The target is 2-oxo-4-hydroxy-4-carboxy-5-ureidoimidazoline decarboxylase from Microctonus.

Target sequence: MASRQLLTIEEVNALKVEDFELLFRNIIECCPEAAQEIGLKRPFNTIVEFEKSFHNYIDNLDDIAAKEILLKKHPQLTGKISEDKISEESQNEQKSAGINSLNEEYKHNLKNLNKEYEMKFAFPFVICVRENTITTIIKEIQRRLMNNRTIELNNAIDEVKKICSLRLNDLVL

Starting nanobody, numbered sequentially along the chain: QVQLQESGGGLVQAGGSLRLSCAASGSISDDAKTTWYRQAPGKQREWVATMIKGRILAYASSVEGRFTLSRDNAKNTVYLQMNSLKPEDTAVYYCNLRDGPEQYWGQGTQVTVSS

A model of the two together, with the target as the first chain:
């Protein structure tokens, strides 16, 4: 269910706690505690400030292990979407990028690259699929496989932030 | 094409109540967002209350506890029940409907609260 009801910052600030936490529960993938913590910081003066609060939550994760746990909550790009195992937001993002309609060659290639990536880095490949085509996604997996782990962790966290920003744009003005 | 008609305004004494209606002509999805605004003479338009998906409600602090949103799906109508009215609630009240990318405005209904 894509974002058909855009909220103003005034409306965000006035939501009941339960409704805020429900609406924003998955801005950071499978991290509802982020919405709980950020909701306590209302009111926000601008949408930009509100968006930054989610980015700051990610940056304030104290150590590499916490960031890796966050990354591990993101689904693989396998070319197959399982509604029982990935969030509705991730399903919609992959569908809009055509991940669910790949031919068998792309599916096989994507599966092998994801497996290689996870073997090297111990977290799934994360990319903002709405900003990419399948061709660029495959090129990006291949390019990012060449990174060391420290560089790749930072790249993956940057992609999480892009996903969060687009998910917020779906919900707020 | 949806058209909105507000009704239910009028003159009322302080402490009184009014119920405003925002009736829509045409098909509206269940996911629509209905918002009430008000504008007093010489002032900027002010957000009053919002209903999202018929169940998520938000109210401006100036009206919280006094105003209540509700919806009648059979009539494609959203209501704003205004209780404990104050002279500062005097304004033209506008209904706004957002349904996906489409946005619609009513012509407004006058509410006047005398002391």
């Amino acid at each position: 269910m894509a974002s058909r009801q855009l909220l103003t910052i005034e409306e965000v600030n006035a939501l009941k706690v339960e409704d805020f936490e429900l609406l924003f529960r998955n801005i950071i993938e499978c991290c509802p505690e982020a919405a709980q913590e950020i909701g306590l910081k209302r009111p926000f003066n601008t949408i930009v400030e509100f968006e930054k609060s989610f980015h700051n939550y990610i940056d304030n994760l104290d150590d590499i292990a916490a960031k890796e746990i966050l990354l591990k909550k993101h689904p693989q790009l396998t070319g197959k979407i399982s509604e029982d195992k990935i969030s509705e937001e991730s399903q919609n993002e992959q569908k809009s990028a055509g991940i669910n309609s790949l031919n068998e060659e792309y599916k096989h290639n994507l599966k092998n690259l994801n497996k290689e990536y996870e073997m090297k880095f111990a977290f799934p490949f994360v990319i903002c699929v709405r900003e990419n085509t399948i061709t660029t996604i495959i090129k990006e997996i291949q390019r990012r496989l060449m990174n060391n782990r420290t560089i790749e962790l930072n790249n993956a966290i940057d992609e999480v932030k892009k996903i969060c920003s687009l998910r917020l744009n779906d919900l707020v003005l | 094409q949806v058209q909105l008609q507000e009704s239910g305004g009028g003159l009322v004494q302080a402490g009184g109540s009014l119920r405003l209606s925002c009736a829509a002509s045409g098909s509206i999805s269940d996911d629509a967002k209905t918002t009430w605004y008000r504008q007093a003479p010489g002032k900027q338009r002010e957000w009053v209350a919002t209903m999202i998906k018929g169940r998520i409600l938000a109210y401006a602090s100036s009206v919280e506890g006094r105003f209540t949103l509700s919806r009648d799906n059979a009539k494609n109508t959203v209501y704003l029940q205004m209780n404990s009215l104050k002279p500062e609630d005097t304004a033209v009240y506008y209904c706004n409907l957002r349904d996906g990318p489409e946005q619609y405005w009513g012509q407004g209904t006058q509410v006047t609260v005398s002391s």

Every structure and every change in binding here is a prediction, not a measurement.

The first candidate is K33M, in CDR1. The short version: likely no change in binding. The binder's K33 forms a salt bridge with target E11 and a hydrogen bond to the backbone of target L6. Methionine can do neither and lies against target Q5, L6 and L7, while binder K53 loses touch with Q5. However, the binder's R98 takes over both polar interactions, which may explain the tie. The starting design remains the parent.

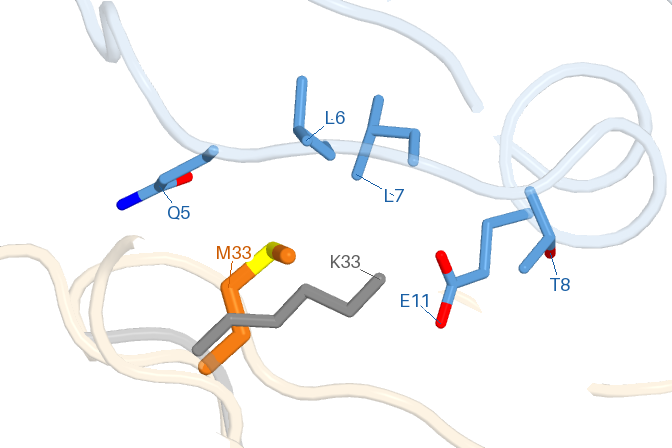
K33M beside target Q5, L6, L7 and E11, with the old side chain gray, the new one orange and target residues blue. Throughout, dashed lines are the polar contacts of just the one model drawn; the text goes by what most predictions agree on, which may be fewer bonds.

With D31R, A58Y and R98K together, the binder is predicted to bind far less tightly, and no reliable complex emerges. In the parent, D31 grazes target R4 and Q5, R98 grazes target L6, and the small A58 rests against target A14. A tyrosine may be too large for that last spot, but the three effects cannot be separated.

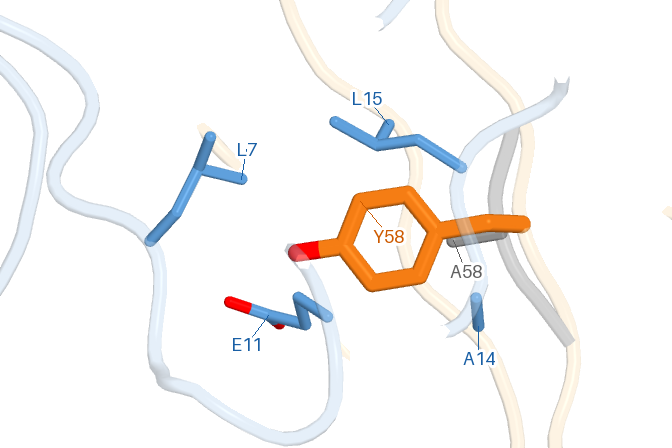
A58Y drawn on the parent's pose, with target L7, E11, A14 and L15.

The predicted affinity conferred by K33H, T50H and I56E falls far below the parent's, with no dependable pose. The binder's K33 and T50 both bond to target E11, and histidine, mostly neutral and differently shaped, may replace neither. I56E also puts an acid where isoleucine touched target D19 and L23, so repulsion from D19 could contribute.

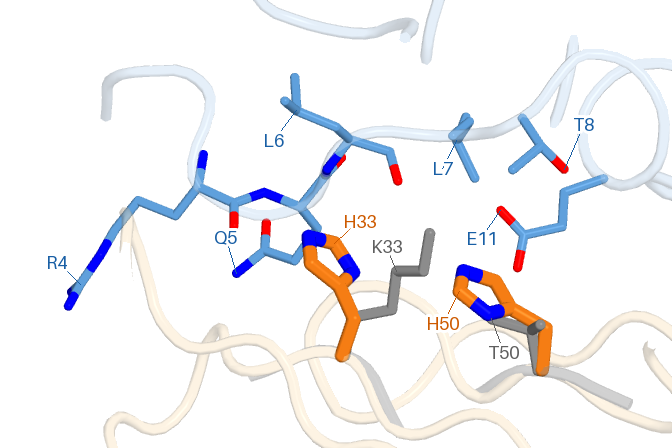
T50H and K33H drawn on the parent's pose, with target Q5, L6, L7 and E11.

Modelling D31Y, I52D and I56M suggests much poorer binding, and the binder's position becomes uncertain. I52D brings a charge to the CDR2 site that leans on target Q5 and L7, a plausible cost beside a leucine. The other mutations alter a marginal contact with target R4 and Q5 and the contact with target D19 and L23, and may share the blame.

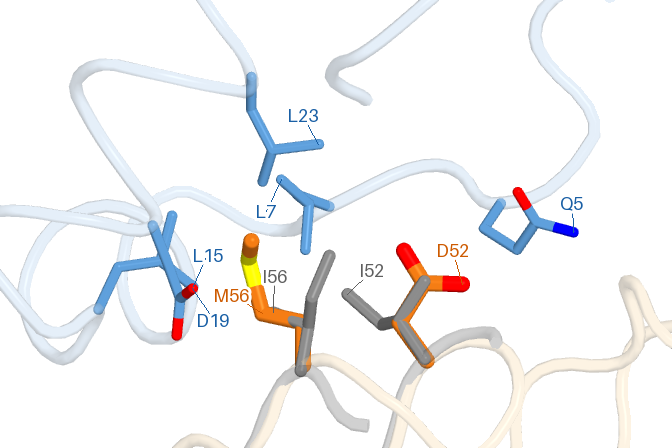
I56M and I52D drawn on the parent's pose, with target Q5, L7, D19 and L23.

T50N alone is predicted to weaken binding severely, leaving no credible pose. The binder's T50, in CDR2, both sits against target E11 and hydrogen-bonds to it. Asparagine can also donate hydrogen bonds, but its donor lies farther from the backbone and it lacks threonine's methyl group. The site seems to need a particular geometry as well as polarity.

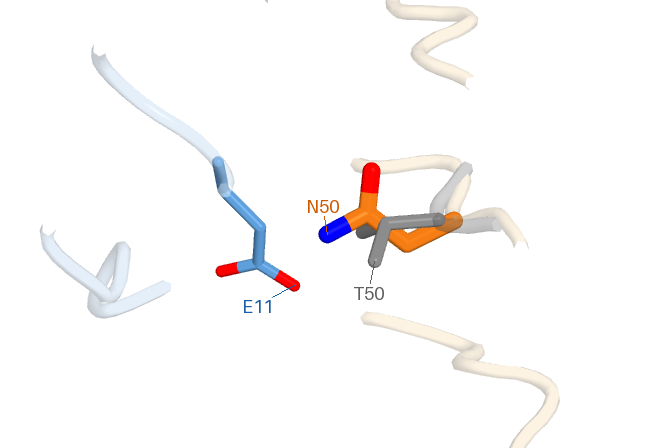
T50N drawn on the parent's pose, with target E11.

The short version for D31L, I52T and K53R: likely much worse binding, without a settled pose. Threonine offers less nonpolar surface than the binder's I52 did to target Q5 and L7. K53R keeps the charge of a residue touching target Q5, and D31L removes an acid at the edge of the interface. No single cause can be assigned.

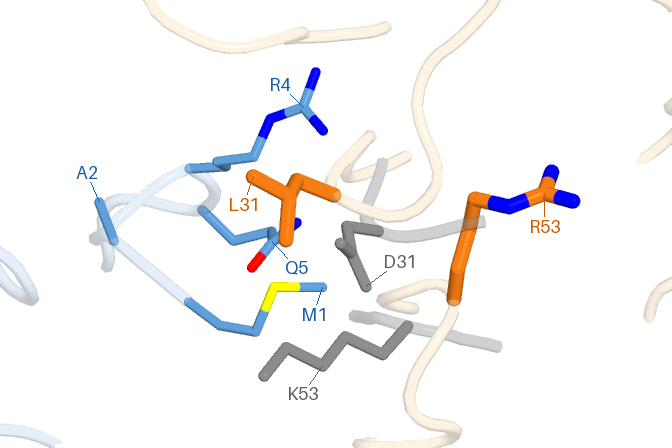
K53R and D31L drawn on the parent's pose, with target M1, A2, R4 and Q5.

With I52Y, the binder is predicted to hold the target more tightly. Tyrosine keeps isoleucine's contacts with target Q5 and L7, extends to target L23 and adds a hydrogen bond to the Q5 backbone, although binder K53 loses its contact with Q5. A broad ring plausibly covers the two leucines better than a shorter, branched side chain. This candidate becomes the parent.

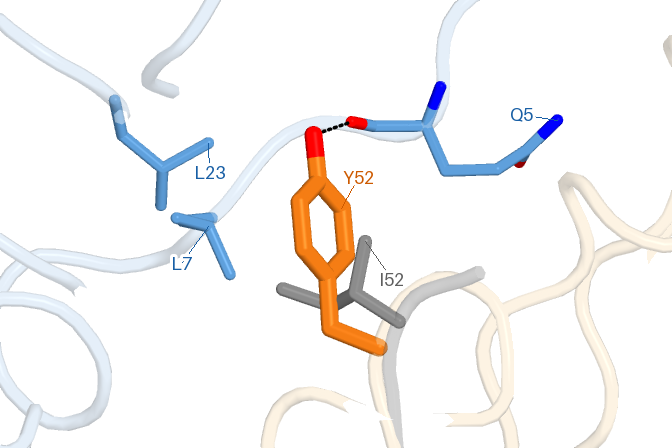
I52Y with target Q5, L7 and L23.

The computed affinity conferred by Y52F roughly equals the parent's. Phenylalanine loses the hydrogen bond to the backbone of target Q5 but still lies against target Q5, L7 and L23. This suggests that the ring supplies most of the benefit at position 52 and that the hydroxyl is dispensable. The parent keeps Y52.

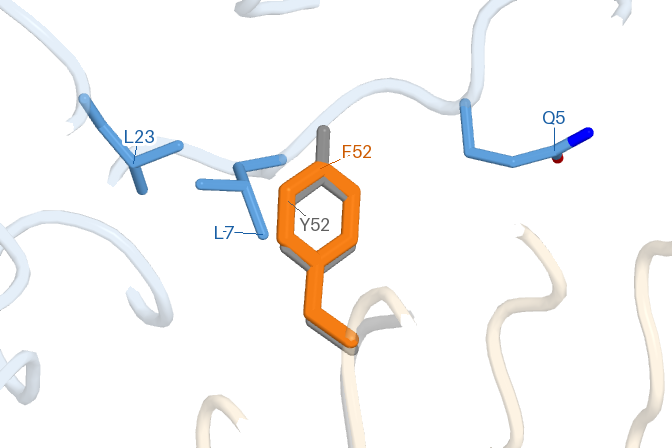
Y52F with target Q5, L7 and L23.

Modelling Y59I, D99T and G100L suggests poorer binding. Binder positions 59 and 99 only brush target A14 and Q5, respectively, both before and after. In CDR3, L100 trades glycine's backbone hydrogen bond to target Q5 for packing against target S3 and Q5. Binder L57 gains a contact with target L15, and the R98 backbone bonds to Q5, but Y52 comes away from target L7 and L23, and I56 from target D19. The lost CDR2 packing may outweigh the gains, though which mutation causes it is unclear. The parent is unchanged.

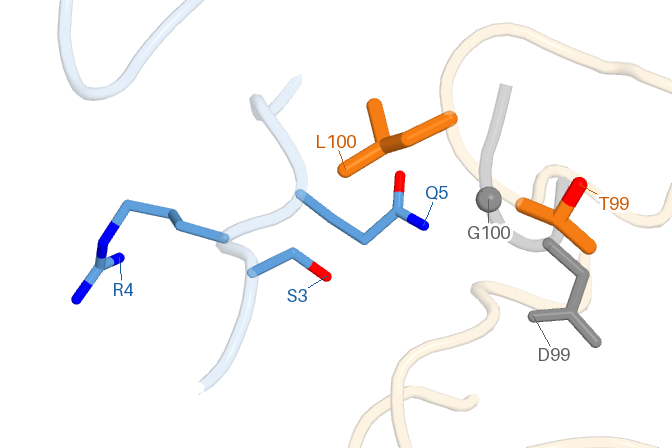
G100L and D99T with target S3, R4 and Q5, the parent laid onto the candidate's pose.

G100Y has essentially no effect on predicted binding. The backbone hydrogen bond from binder G100 to target Q5 disappears, and the tyrosine only skims target R4 and Q5. That bond therefore looks expendable, and bulk at position 100 is unlikely by itself to explain the previous result. G100 stays.

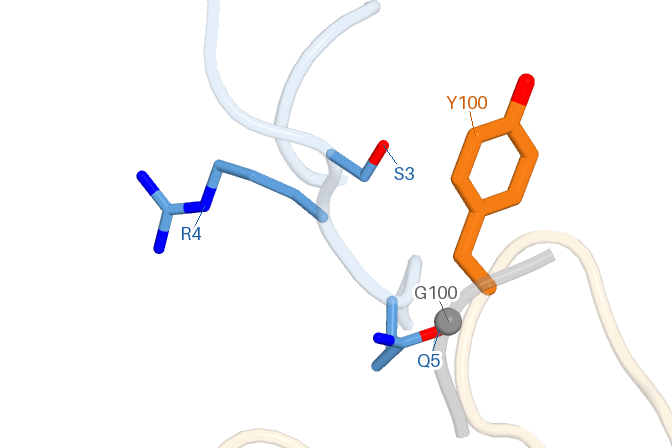
G100Y with target S3, R4 and Q5.

The short version for A58E: likely far worse binding, with no trustworthy complex. The binder's A58 meets target A14, one small nonpolar side chain against another. Glutamate probably crowds that spot, and it brings a negative charge toward a helix that already carries target E10 and E11.

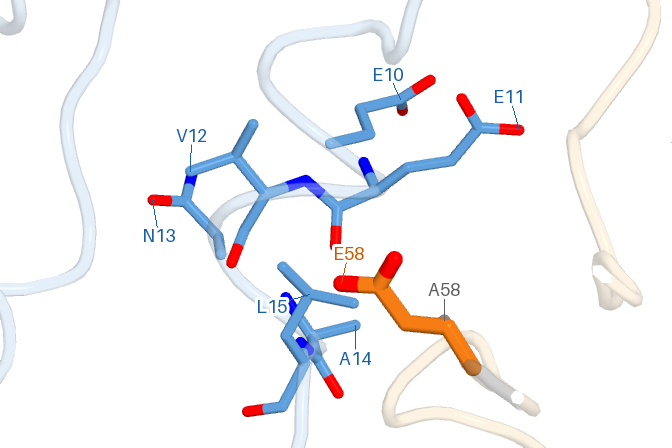
A58E drawn on the parent's pose, with target E10, E11, A14 and L15.

With R55S, R98I and P101G, the modelled binder grips the target more tightly. In CDR3, R98 only grazed target Q5, whereas I98 lies along target S3, R4 and Q5. P101 hardly reached target S3, whereas G101 forms a backbone-to-backbone hydrogen bond with it, perhaps helped by glycine's flexibility and the amide hydrogen that proline lacks. Binder position 55 has no lasting target contact as either residue. The CDR3 changes offer the clearer explanation, but none is tested alone, and all three mutations pass into the new parent.

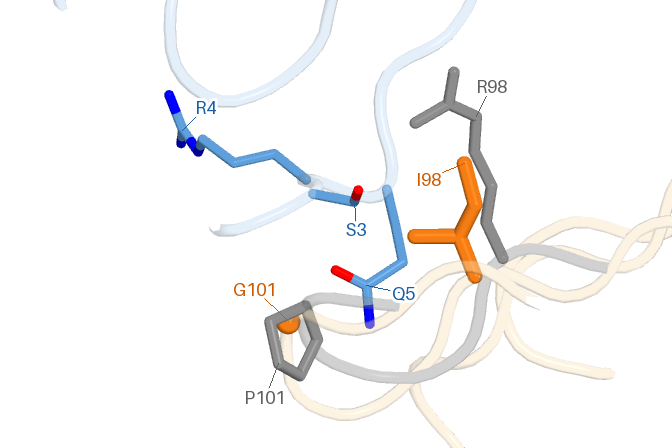
R98I and P101G with target S3, R4 and Q5.

The expected affinity conferred by T35E, T50N and I56Y trails the parent's by a wide margin, and the pose is unresolved. T50N, already damaging alone in the starting design, again removes the threonine bonded to target E11 and may be sufficient. T35E also sets an acid near E11, and I56Y enlarges the residue against target D19, but their own effects remain unknown.

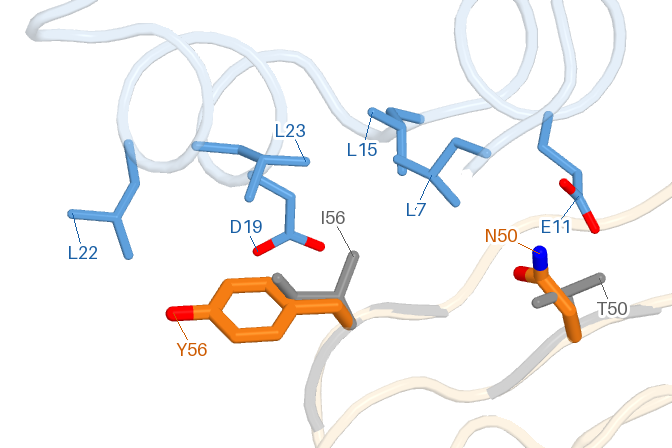
I56Y and T50N drawn on the parent's pose, with target E11, D19 and L23.

Modelling K33Y suggests much poorer binding. The binder's K33 rests against target Q5, bonds to the backbone of target L6 and pairs with target E11. With tyrosine, the binder adopts a different pose, in which Y33 touches target K72 and P124 and hydrogen-bonds to target E118. These contacts probably reflect loss of the original anchor more than a useful second site.

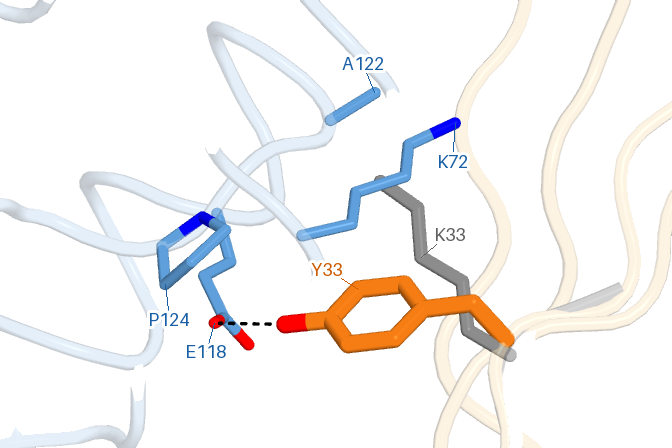
K33Y with target K72, E118 and P124, the parent laid onto the candidate's pose.

K33N sharply weakens predicted binding, and no convincing pose is found. Asparagine is neutral and probably too short to link target E11 with the backbone of target L6. Methionine was tolerated here, but in a binder whose R98 could step in. The parent now has I98, so that backup is gone, which may explain the sensitivity to both asparagine and tyrosine.

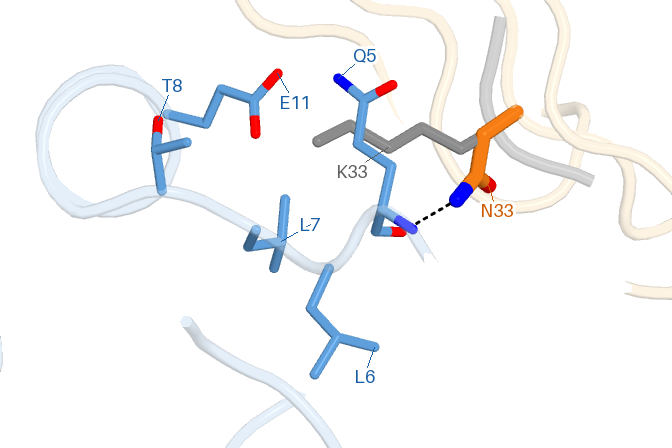
K33N with target Q5, L6, L7 and E11.

The short version for T50P, G101E and E102R: likely far worse binding, with the binder's placement uncertain. Proline at 50 lacks the hydroxyl that bonds to target E11. Glutamate at 101 could disturb the backbone pairing with target S3, and E102R reverses a charge that only brushes S3. Losing T50 is a reasonable suspect, though it is not isolated here.

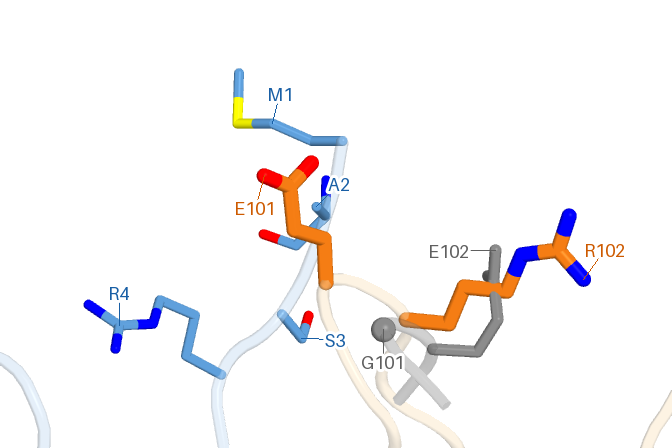
G101E and E102R drawn on the parent's pose, with target M1, A2, S3 and R4.

With A58K, the binder is predicted to bind much less tightly, and it cannot be placed reliably. Lysine might seem suited to the acidic target E10 and E11, yet it fares as poorly as glutamate did. The binder's A58 sits directly against target A14, so the likely problem is limited room, or the cost of burying a charge of either sign.

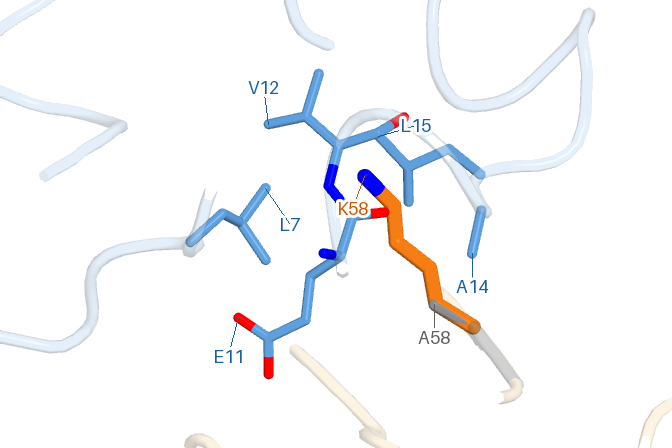
A58K drawn on the parent's pose, with target L7, E11, A14 and L15.

The best design overall carries I52Y, R55S, R98I and P101G. It is predicted to bind far better than the starting nanobody, with a confidently modelled interface.

Final sequence: QVQLQESGGGLVQAGGSLRLSCAASGSISDDAKTTWYRQAPGKQREWVATMYKGSILAYASSVEGRFTLSRDNAKNTVYLQMNSLKPEDTAVYYCNLIDGGEQYWGQGTQVTVSS

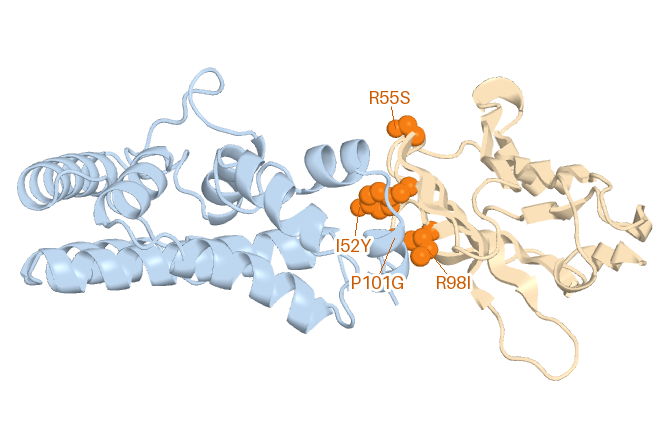
The whole final complex, with the target pale blue, the binder pale orange and the side chains that differ from the start as orange spheres.

The predictions favor a binder that follows the target's N-terminal loop, from S3 to L7, and anchors on E11 in the adjoining helix. Target E11 is best served by a long, positively charged side chain that also reaches the L6 backbone, here binder K33, together with the compact hydroxyl-bearing T50. Binder position 52 favors an aromatic ring, tyrosine or phenylalanine, across target Q5, L7 and L23. Position 58 favors the small alanine against target A14, while framework W47, never varied, covers target E10, E11 and A14.

In CDR3, the predictions favor I98 along target S3 to Q5 and G101 pairing with the S3 backbone, although they were only tested together and with R55S. The binder's D31 backbone also bonds to target Q5, and I56 touches target D19, but neither position's preference was isolated.

The models argue against long, charged residues at binder position 58, replacing T50 even with the polar asparagine, and removing K33 when no other cation can reach target E11. Extra contacts elsewhere also appear to be a poor trade if they pull the ring at 52 away from the target's leucines.